Scientist: The target is a ricin B lectin domain-containing protein from Herbiconiux: MSQLTSLDRLPWRHGDRTHYEHGGQRYFLAASNGTTWVLGDGDTGRTLAILRVDENQGTQHWTLRGPAHDLSGESWLLLLAAV

The starting antibody Fv is: VH: EVQLVESGGGLVQPGGSLRLSCAASGYTFTDYYINWVRQAPGKGLEWVGWIYPGDGETTYAADFKRRFTFSLDTSKSTAYLQMNSLRAEDTAVYYCAKNHLGGIVGVQVLDVWGQGTLVTVSS VL: DIQLTQSPSSLSASVGDRVTITCSASQDVYFGLNWYQQKPGKAPKVLIYFIEDLLSGVPSRFSGSGSGTDFTLTISSLQPEDFATYYCQQFYEYPATFGQGTKVEIK

The predicted pose of the binder on its target:
């Protein structure tokens, strides 16, 4: 099981998944489209949050939003680390 | 081309039973939840439940779980809806629909629908 | 169960008009809000999911927005093929539920 900090890219084809472990918990990221990912609980399969990117003139803005998460920033890795 | 085709609708007496089929093609059947949704004539949409062909896991809306049962024949890429103890209020067009993202619990985005099959429950 | 209330229940509009349909949820649904289009005698068709994501092939004149309990579907310039009934749908909790629909008609 890969650790979060060892991930170097997000899954990108529709339906692709990456599984990882962070803070003793199992997660998955599933690509929805080129700008949206589902963050899920790796054990139960439940959706925890939606990771989304908006790119304007070369600047990426990431959000991670769900019932327990409302984060934004310039690094998807840092947002996932705060889960 | 991703396609779903329902069949098995018809006229049935109250208290009767009917089995609907949902034949899937154009994608890997075991990767995506199949949802059942119904629509009474002139009314809105009502989610009946879903089944994951990957492991057979089912979830039913509370009103249906005593009378309706989902099943699968993965060799035929087909999902089934068994309806028992039918009542007049079960009269509706029944749709099956594919979930947009594979194998994700709690994401219900219905991106491909069949054309529906009419079930009429009448004396 | 989460109730979704759409407004208006029906509207009349001309080709080229901007059309706005609202959906109000009985509780927060977070990202779990989709929009569907249905024409008479046809199955519904998803247009927008996760509040604002367009399904591939859906024209860019459709957009979604909102948060919390209040959501909006906008058609920026109505086309002849857009006359239909529109439904919002939540999936934050079981059972998934739909709004009562908004019928968009030719003026």
């Amino acid at each position: 099981m890969s650790q979060l900090t060892s991930l170097d890219r997000l899954p990108w084809r529709h339906g692709d998944r990456t599984h990882y472990e962070h803070g003793g918990q199992r997660y998955f990221l599933a690509a929805s489209n080129g700008t949206t990912w589902v963050l899920g609980d790796g054990d139960t399969g439940r959706t925890l949050a939606i990771l989304r990117v908006d790119e304007n003139q070369g600047t990426q803005h990431w959000t991670l939003r769900g019932p327990a998460h409302d984060l934004s920033g310039e690094s998807w890795l840092l947002l996932l680390a705060a889960v | 081309e991703v396609q779903l085709v329902e069949s098995g609708g018809g006229l049935v007496q109250p208290g009767g039973s009917l089995r609907l089929s949902c034949a899937a093609s154009g994608y890997t059947f075991t990767d995506y939840y199949i949802n059942w949704v119904r629509q009474a004539p002139g009314k809105g949409l009502e989610w009946v439940g879903w089944i994951y062909p990957g492991d057979g896991e089912t979830t039913y809306a509370a009103d249906f779980k005593r009378r309706f049962t989902f099943s699968l024949d993965t060799s035929k890429s087909t999902a089934y809806l068994q309806m028992n103890s039918l009542r007049a209020e079960d009269t509706a067009v029944y749709y099956c629909a594919k979930n947009h993202l594979g194998g994700i619990v709690g994401v219900q985005v219905l991106d491909v629908w069949g054309q529906g099959t009419l079930v009429t429950v009448s004396s | 169960d989460i109730q979704l209330t759409q407004s208006p229940s029906s509207l009349s509009a001309s080709v080229g008009d901007r059309v706005t349909i609202t959906c109000s949820a009985s509780q927060d649904v977070y990202f779990g809000l989709n929009w569907y289009q249905q024409k008479p005698g046809k199955a519904p068709k998803v247009l927008i999911y996760f509040i604002e994501d367009l399904l591939s092939g859906v024209p860019s004149r459709f957009s979604g927005s909102g948060s919390g309990t209040d959501f909006t579907l906008t058609i920026s310039s109505l086309q002849p093929e857009d006359f239909a009934t529109y439904y919002c749908q939540q999936f934050y909790e079981y059972p998934a539920t739909f709004g009562q629909g908004t019928k968009v008609e030719i003026k």

Colleague: Every structure and binding outcome we discuss is computed by a model rather than measured.

Scientist: Numbering each chain sequentially, is VH V105Y likely to make the binder stickier?

Colleague: No, likely less sticky. In CDR-H3, V105 rests against target G45 and R46 and pairs its backbone with target G45 and T47. The tyrosine variant cannot be placed reliably, so crowding by the larger ring is only a guess. The starting design remains the incumbent, our best so far.

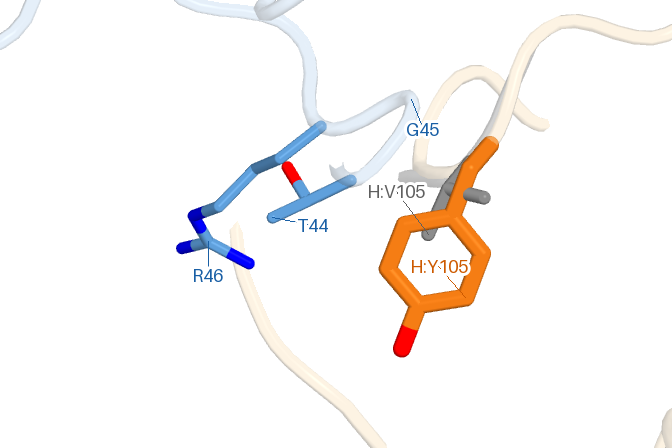
VH V105Y near target T44, G45 and R46, with the old side chain gray, the new one orange and target residues blue. Only one of the repeated predictions is pictured each time, with dashes for its possible hydrogen bonds; some don't hold up in repeat predictions, and the text doesn't count them.

Scientist: Should VH G102P go forward into affinity maturation?

Colleague: Yes, it is predicted to boost binding, and it joins the incumbent. Proline keeps glycine's backbone hydrogen bond to target R17 and adds packing against target G15. Its ring also restricts the backbone, which may hold CDR-H3 closer to its bound shape.

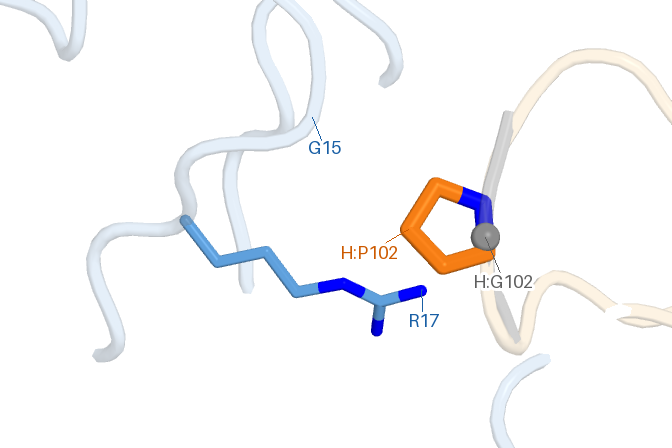
VH G102P beside target G15 and R17.

Scientist: Is combining VH H100F and L101H with VL Y30F and Y92D predicted to improve on the incumbent?

Colleague: Yes, and all four carry forward. VH F100 retains the packing and backbone hydrogen bond with target H14. VH H101 adds a hydrogen bond to target S32, which leucine's side chain cannot make. VL F30 extends its contact from target P67 to G66, while VL D92 gives up tyrosine's contact with P67. Packing also disappears between VL F31 and target A49, and between VL D53 and target T36. No single substitution can take the credit.

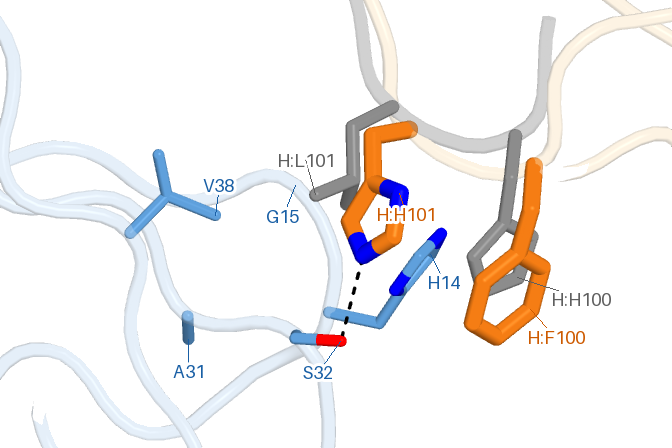
VH L101H and H100F with target H14, G15, S32 and V38.

Scientist: Does the variant with VL F30H and Y49N bind less well than the incumbent?

Colleague: Yes, far less well in the prediction. VL F30 covers target G66 and P67, and the framework residue VL Y49 hydrogen-bonds to target N33. A more polar histidine and a shorter asparagine might weaken both contacts, but the variant has no dependable pose to confirm that. Neither is kept.

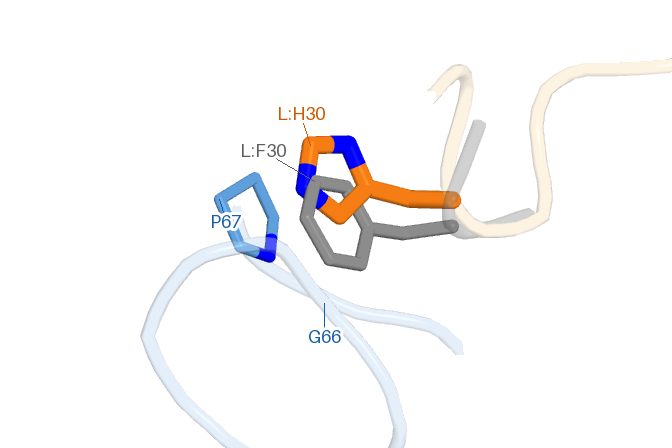
VL F30H, laid onto the earlier design's pose, near target G66 and P67.

Scientist: Is VH P102H likely to tighten binding?

Colleague: No, it likely loosens it, so proline stays. The backbone hydrogen bond to target R17 survives, but the contact with target G15 goes. Histidine, though larger, apparently cannot reproduce the fit of proline's compact ring.

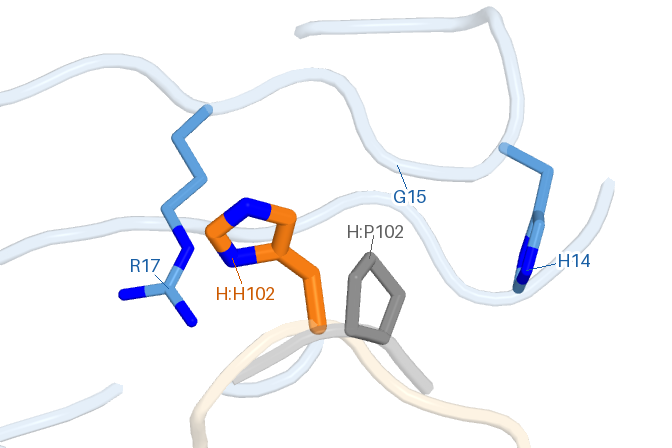
VH P102H with target H14, G15 and R17.

Scientist: Should we adopt VH F100E and G103D together?

Colleague: No, they are predicted to undermine binding. VH D103 forms a salt bridge with target R17 in place of a backbone hydrogen bond, and VH E100 hydrogen-bonds to target H14 without the ring's packing. VH P102, V105 and V107 also lose their packing against target G15, G45 and T47, respectively. The new charge pair seems insufficient to pay for a looser loop.

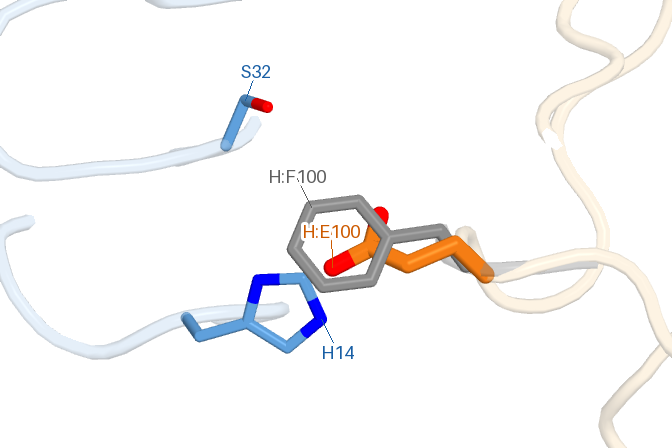
VH F100E beside target H14 and S32.

Scientist: Is VH F100Y with VL F31L predicted to be an improvement?

Colleague: No, a large step backward, and both are dropped. VH Y100 meets target H14 as phenylalanine does. At VL 31, leucine keeps target I50 but trades T47 and G66 for A49 and P67. That shift suggests a flat ring suits this patch better, although the added hydroxyl at VH 100 could also carry a cost.

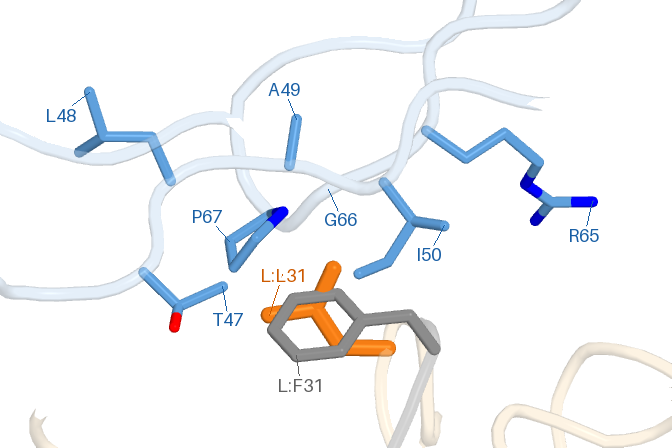
VL F31L among target T47, A49, I50, G66 and P67.

Scientist: Does VH F100G bind less well than the incumbent?

Colleague: Yes, modelled binding is weaker, so phenylalanine remains. Glycine preserves the backbone hydrogen bond to target H14 but has no side chain to lay against it. VH V105 gains a backbone hydrogen bond to target T47 and VH V107 reaches target V38, yet these apparently do not make up for the missing ring.

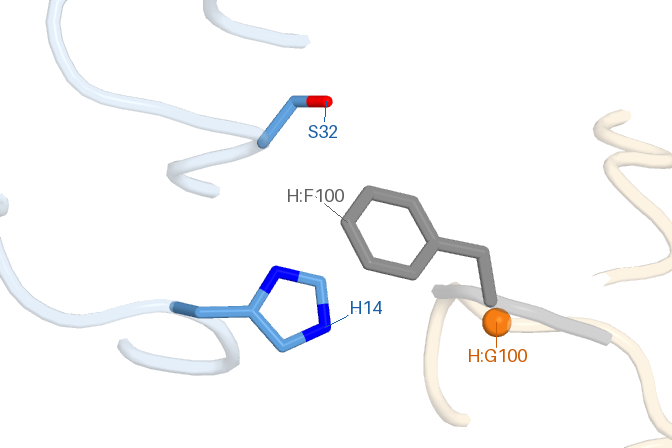
VH F100G near target H14 and S32.

Scientist: Is VH L110F likely to make the binder stickier?

Colleague: Yes, likely stickier, and this becomes the incumbent. The contacts do not explain it: neither residue touches the target consistently, and VH V107 loses its packing against target T47. The larger side chain might support CDR-H3 from within the antibody.

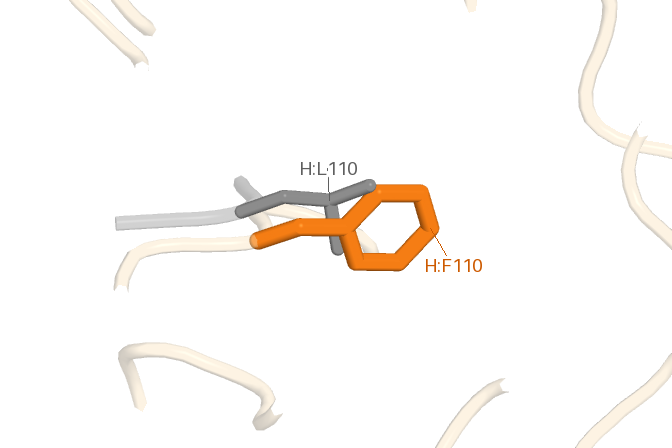
VH L110F, with no target residue close enough to be drawn.

Scientist: This round pairs VH H101Y with VL F50L. Should they go forward?

Colleague: No, predicted binding falls sharply. VH Y101 keeps histidine's contacts with target H14 and S32 and adds target V38. Meanwhile VH I104 loses that same valine, and VL L50 loses target T36 and V38, retaining only I50 and the backbone hydrogen bond to R52. Poorer coverage of these target strands is a plausible cause, and either substitution could contribute.

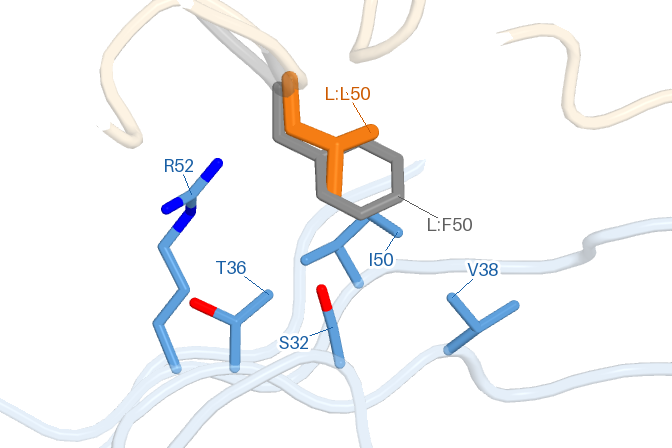
VL F50L with target T36, V38, I50 and R52.

Scientist: Is VH N99D with V105E expected to improve on the incumbent?

Colleague: Yes, it is a predicted improvement, and both are kept. VH 99 has no stable target contact before or after. VH E105 only grazes target G45, R46 and T47, whereas valine sits against G45, and VH V107 regains target T47. Extra negative charge may suit a site bearing target R17 and R46, but no new salt bridge appears and the two effects cannot be separated.

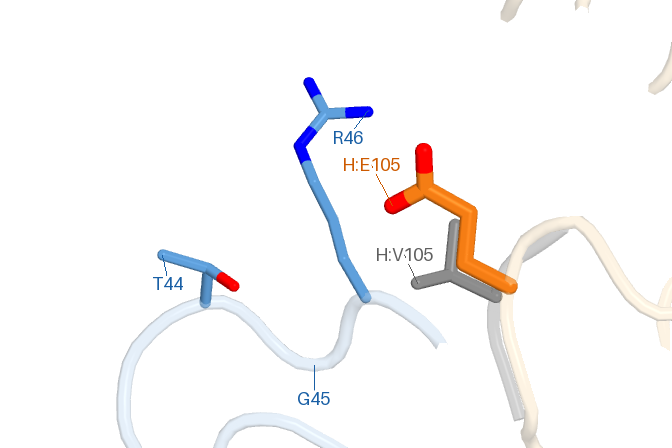
VH V105E beside target T44, G45 and R46.

Scientist: Does VH P102S combined with VL F31Q weaken binding?

Colleague: Yes, the model has it binding far less well, so the incumbent stands. VH S102 holds target R17 through its backbone but loses G15. VL Q31 keeps target I50 and hydrogen-bonds to R52, while leaving T47 and G66. VH E105 gains backbone hydrogen bonds with target G45 and T47, but the added polar contacts seem a poor exchange for two well-fitted rings.

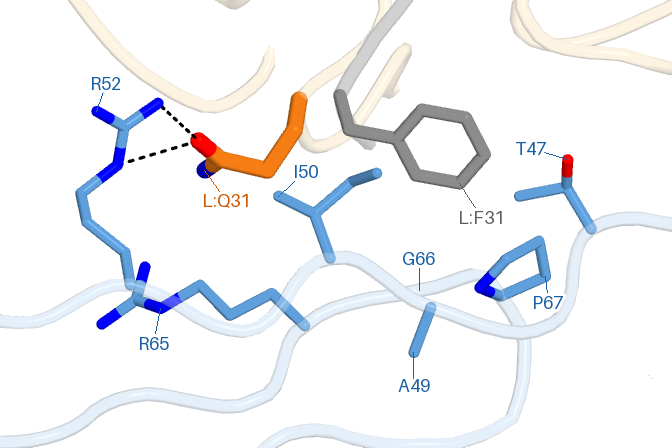
VL F31Q among target T47, I50, R52 and G66.

Scientist: Is reverting with VH P102G likely to give a stickier binder?

Colleague: No, likely a less sticky one, and we keep proline. Once again the backbone bond to target R17 persists while packing against target G15 vanishes. Proline's advantage, whether from that contact or from stiffness, holds even after its neighbours change.

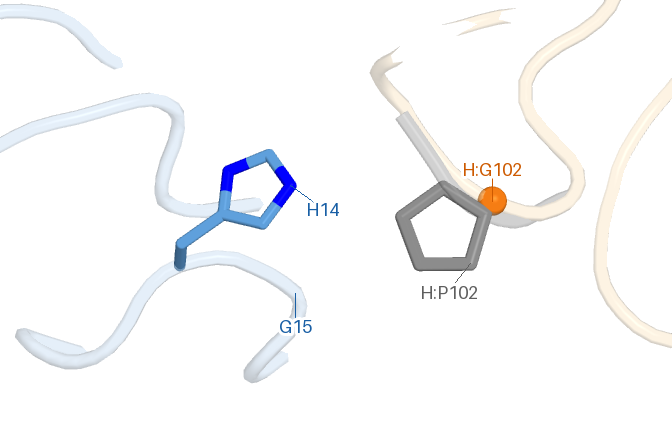
VH P102G near target H14 and G15.

Scientist: Do VH E105R and VL F30L belong in the maturing antibody?

Colleague: No, together they are expected to undermine binding badly. VH R105 makes a backbone hydrogen bond to target T47, which glutamate only brushes. However, VL L30 keeps just target G66, losing P67, and VL F31 slips off target G66. Both reduced packing and a positive charge near target R46 could be responsible.

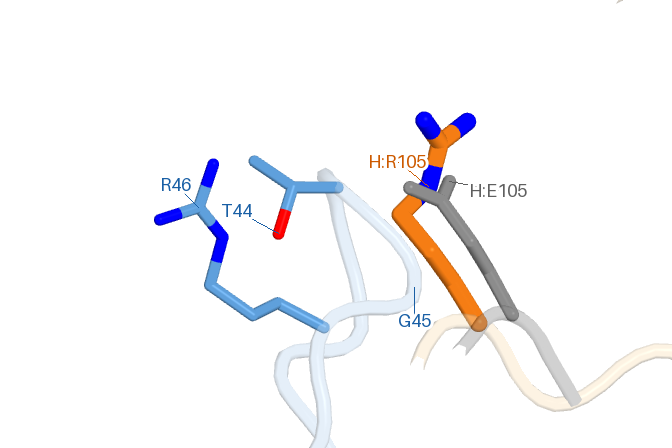
VH E105R with target T44, G45 and R46.

Scientist: Is the reversion VH H101L predicted to be an improvement?

Colleague: No, a step backward, so histidine stays. Leucine still touches target H14 but loses both the packing and the hydrogen bond with target S32, and VH V107 leaves target T47. This round isolates one of the four earlier substitutions and suggests that a polar ring suits the serine's hydroxyl.

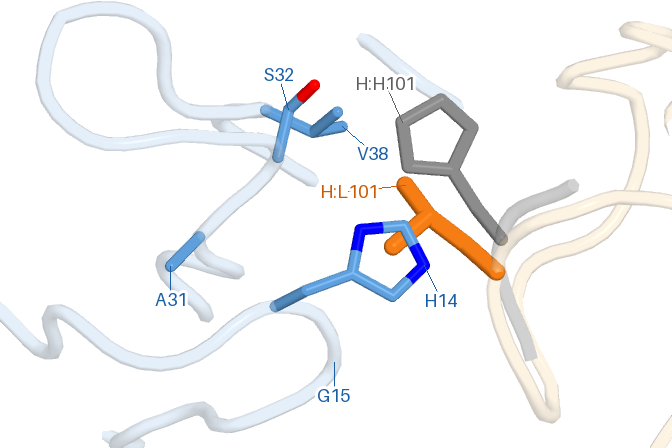
VH H101L beside target H14, S32 and V38.

Scientist: Does VL D53H bind less well than the incumbent?

Colleague: Yes, its computed binding is far weaker, and aspartate is retained. In CDR-L2, D53 hydrogen-bonds to target N33 and T36 and forms a salt bridge with R52. Histidine hydrogen-bonds to target T36 and R52 but loses N33 and the charge pairing, while VL F50 loses target V38. A short, negative side chain appears well matched to this polar cluster.

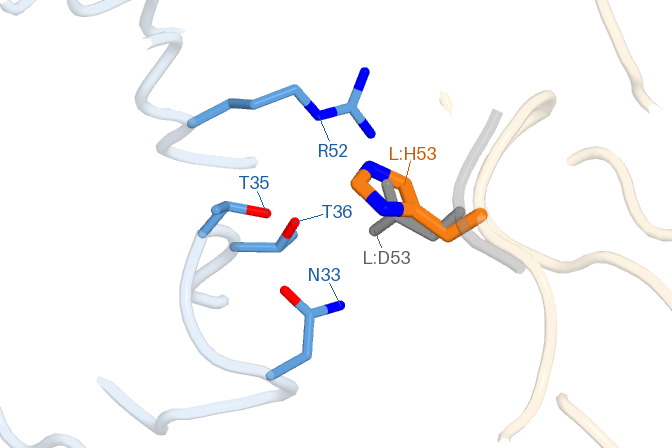
VL D53H with target N33, T36 and R52.

Scientist: Is VL E52M likely to strengthen the grip on the target?

Colleague: No, binding is likely about unchanged, and the incumbent keeps glutamate. Methionine still lies against target R52 but cannot form the salt bridge. That bridge seems dispensable, perhaps because VL D53 already pairs with the same arginine.

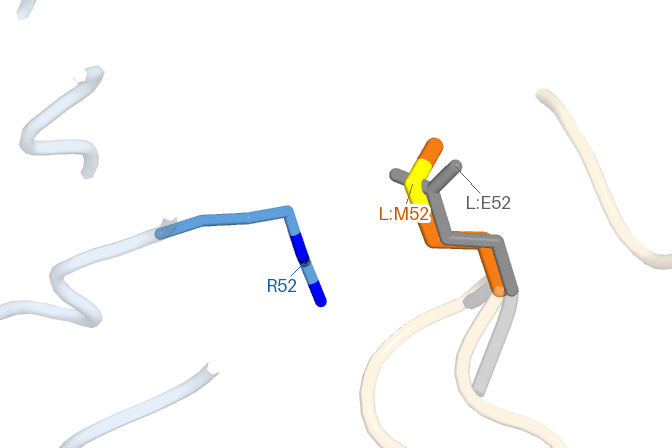
VL E52M beside target R52.

Scientist: Should VH G103Q go into affinity maturation?

Colleague: It is optional, as predicted binding is about the same, and the incumbent keeps glycine. The hydrogen bond to target R17 uses the backbone, so glutamine preserves it. VH V107 loses its contact with target T47 at no evident cost.

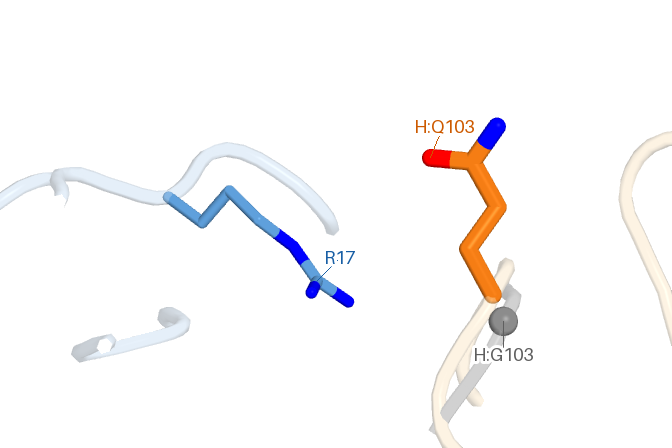
VH G103Q near target R17.

Scientist: Which design comes out best overall?

Colleague: The one carrying VH N99D, H100F, L101H, G102P, V105E and L110F, with VL Y30F and Y92D. It is predicted to bind far better than the start, with a confidently modelled interface. Its sequence is: VH: EVQLVESGGGLVQPGGSLRLSCAASGYTFTDYYINWVRQAPGKGLEWVGWIYPGDGETTYAADFKRRFTFSLDTSKSTAYLQMNSLRAEDTAVYYCAKDFHPGIEGVQVFDVWGQGTLVTVSS VL: DIQLTQSPSSLSASVGDRVTITCSASQDVFFGLNWYQQKPGKAPKVLIYFIEDLLSGVPSRFSGSGSGTDFTLTISSLQPEDFATYYCQQFDEYPATFGQGTKVEIK

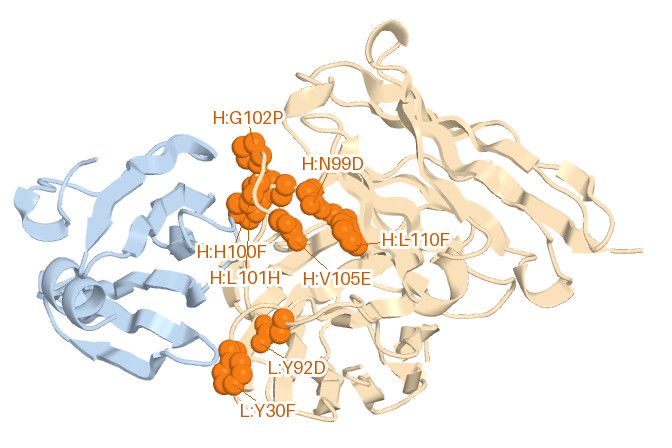
The whole final complex, with the target pale blue, the binder pale orange and side chains that differ from the start as orange spheres.

Scientist: What does this target want from a binder?

Colleague: In CDR-H3, the predictions favor phenylalanine at VH 100 against target H14, histidine at VH 101 bonding to target S32, and proline at VH 102 against target G15. The backbone at VH 102 and 103 holds target R17, and hydrophobic VH I104 covers target V38. Phenylalanine at VH 110 and the acidic pair at VH 99 and 105 are also favored, despite little direct contact.

On VL, they favor phenylalanines at 30 and 31 over the target patch of T47, I50, G66 and P67, and another at VL 50 over target T36, V38 and I50, though that evidence comes from combined substitutions. VL Y49 supplies a hydrogen bond to target N33, and aspartate at VL 53 is strongly preferred to histidine beside target R52. VL 52 tolerates methionine, and VH 103 glutamine.

The predictions argue against replacing the proline, shrinking the aromatic contacts or putting tyrosine at VH 105. Above all, they discourage giving up close ring packing simply to gain a hydrogen bond or a salt bridge.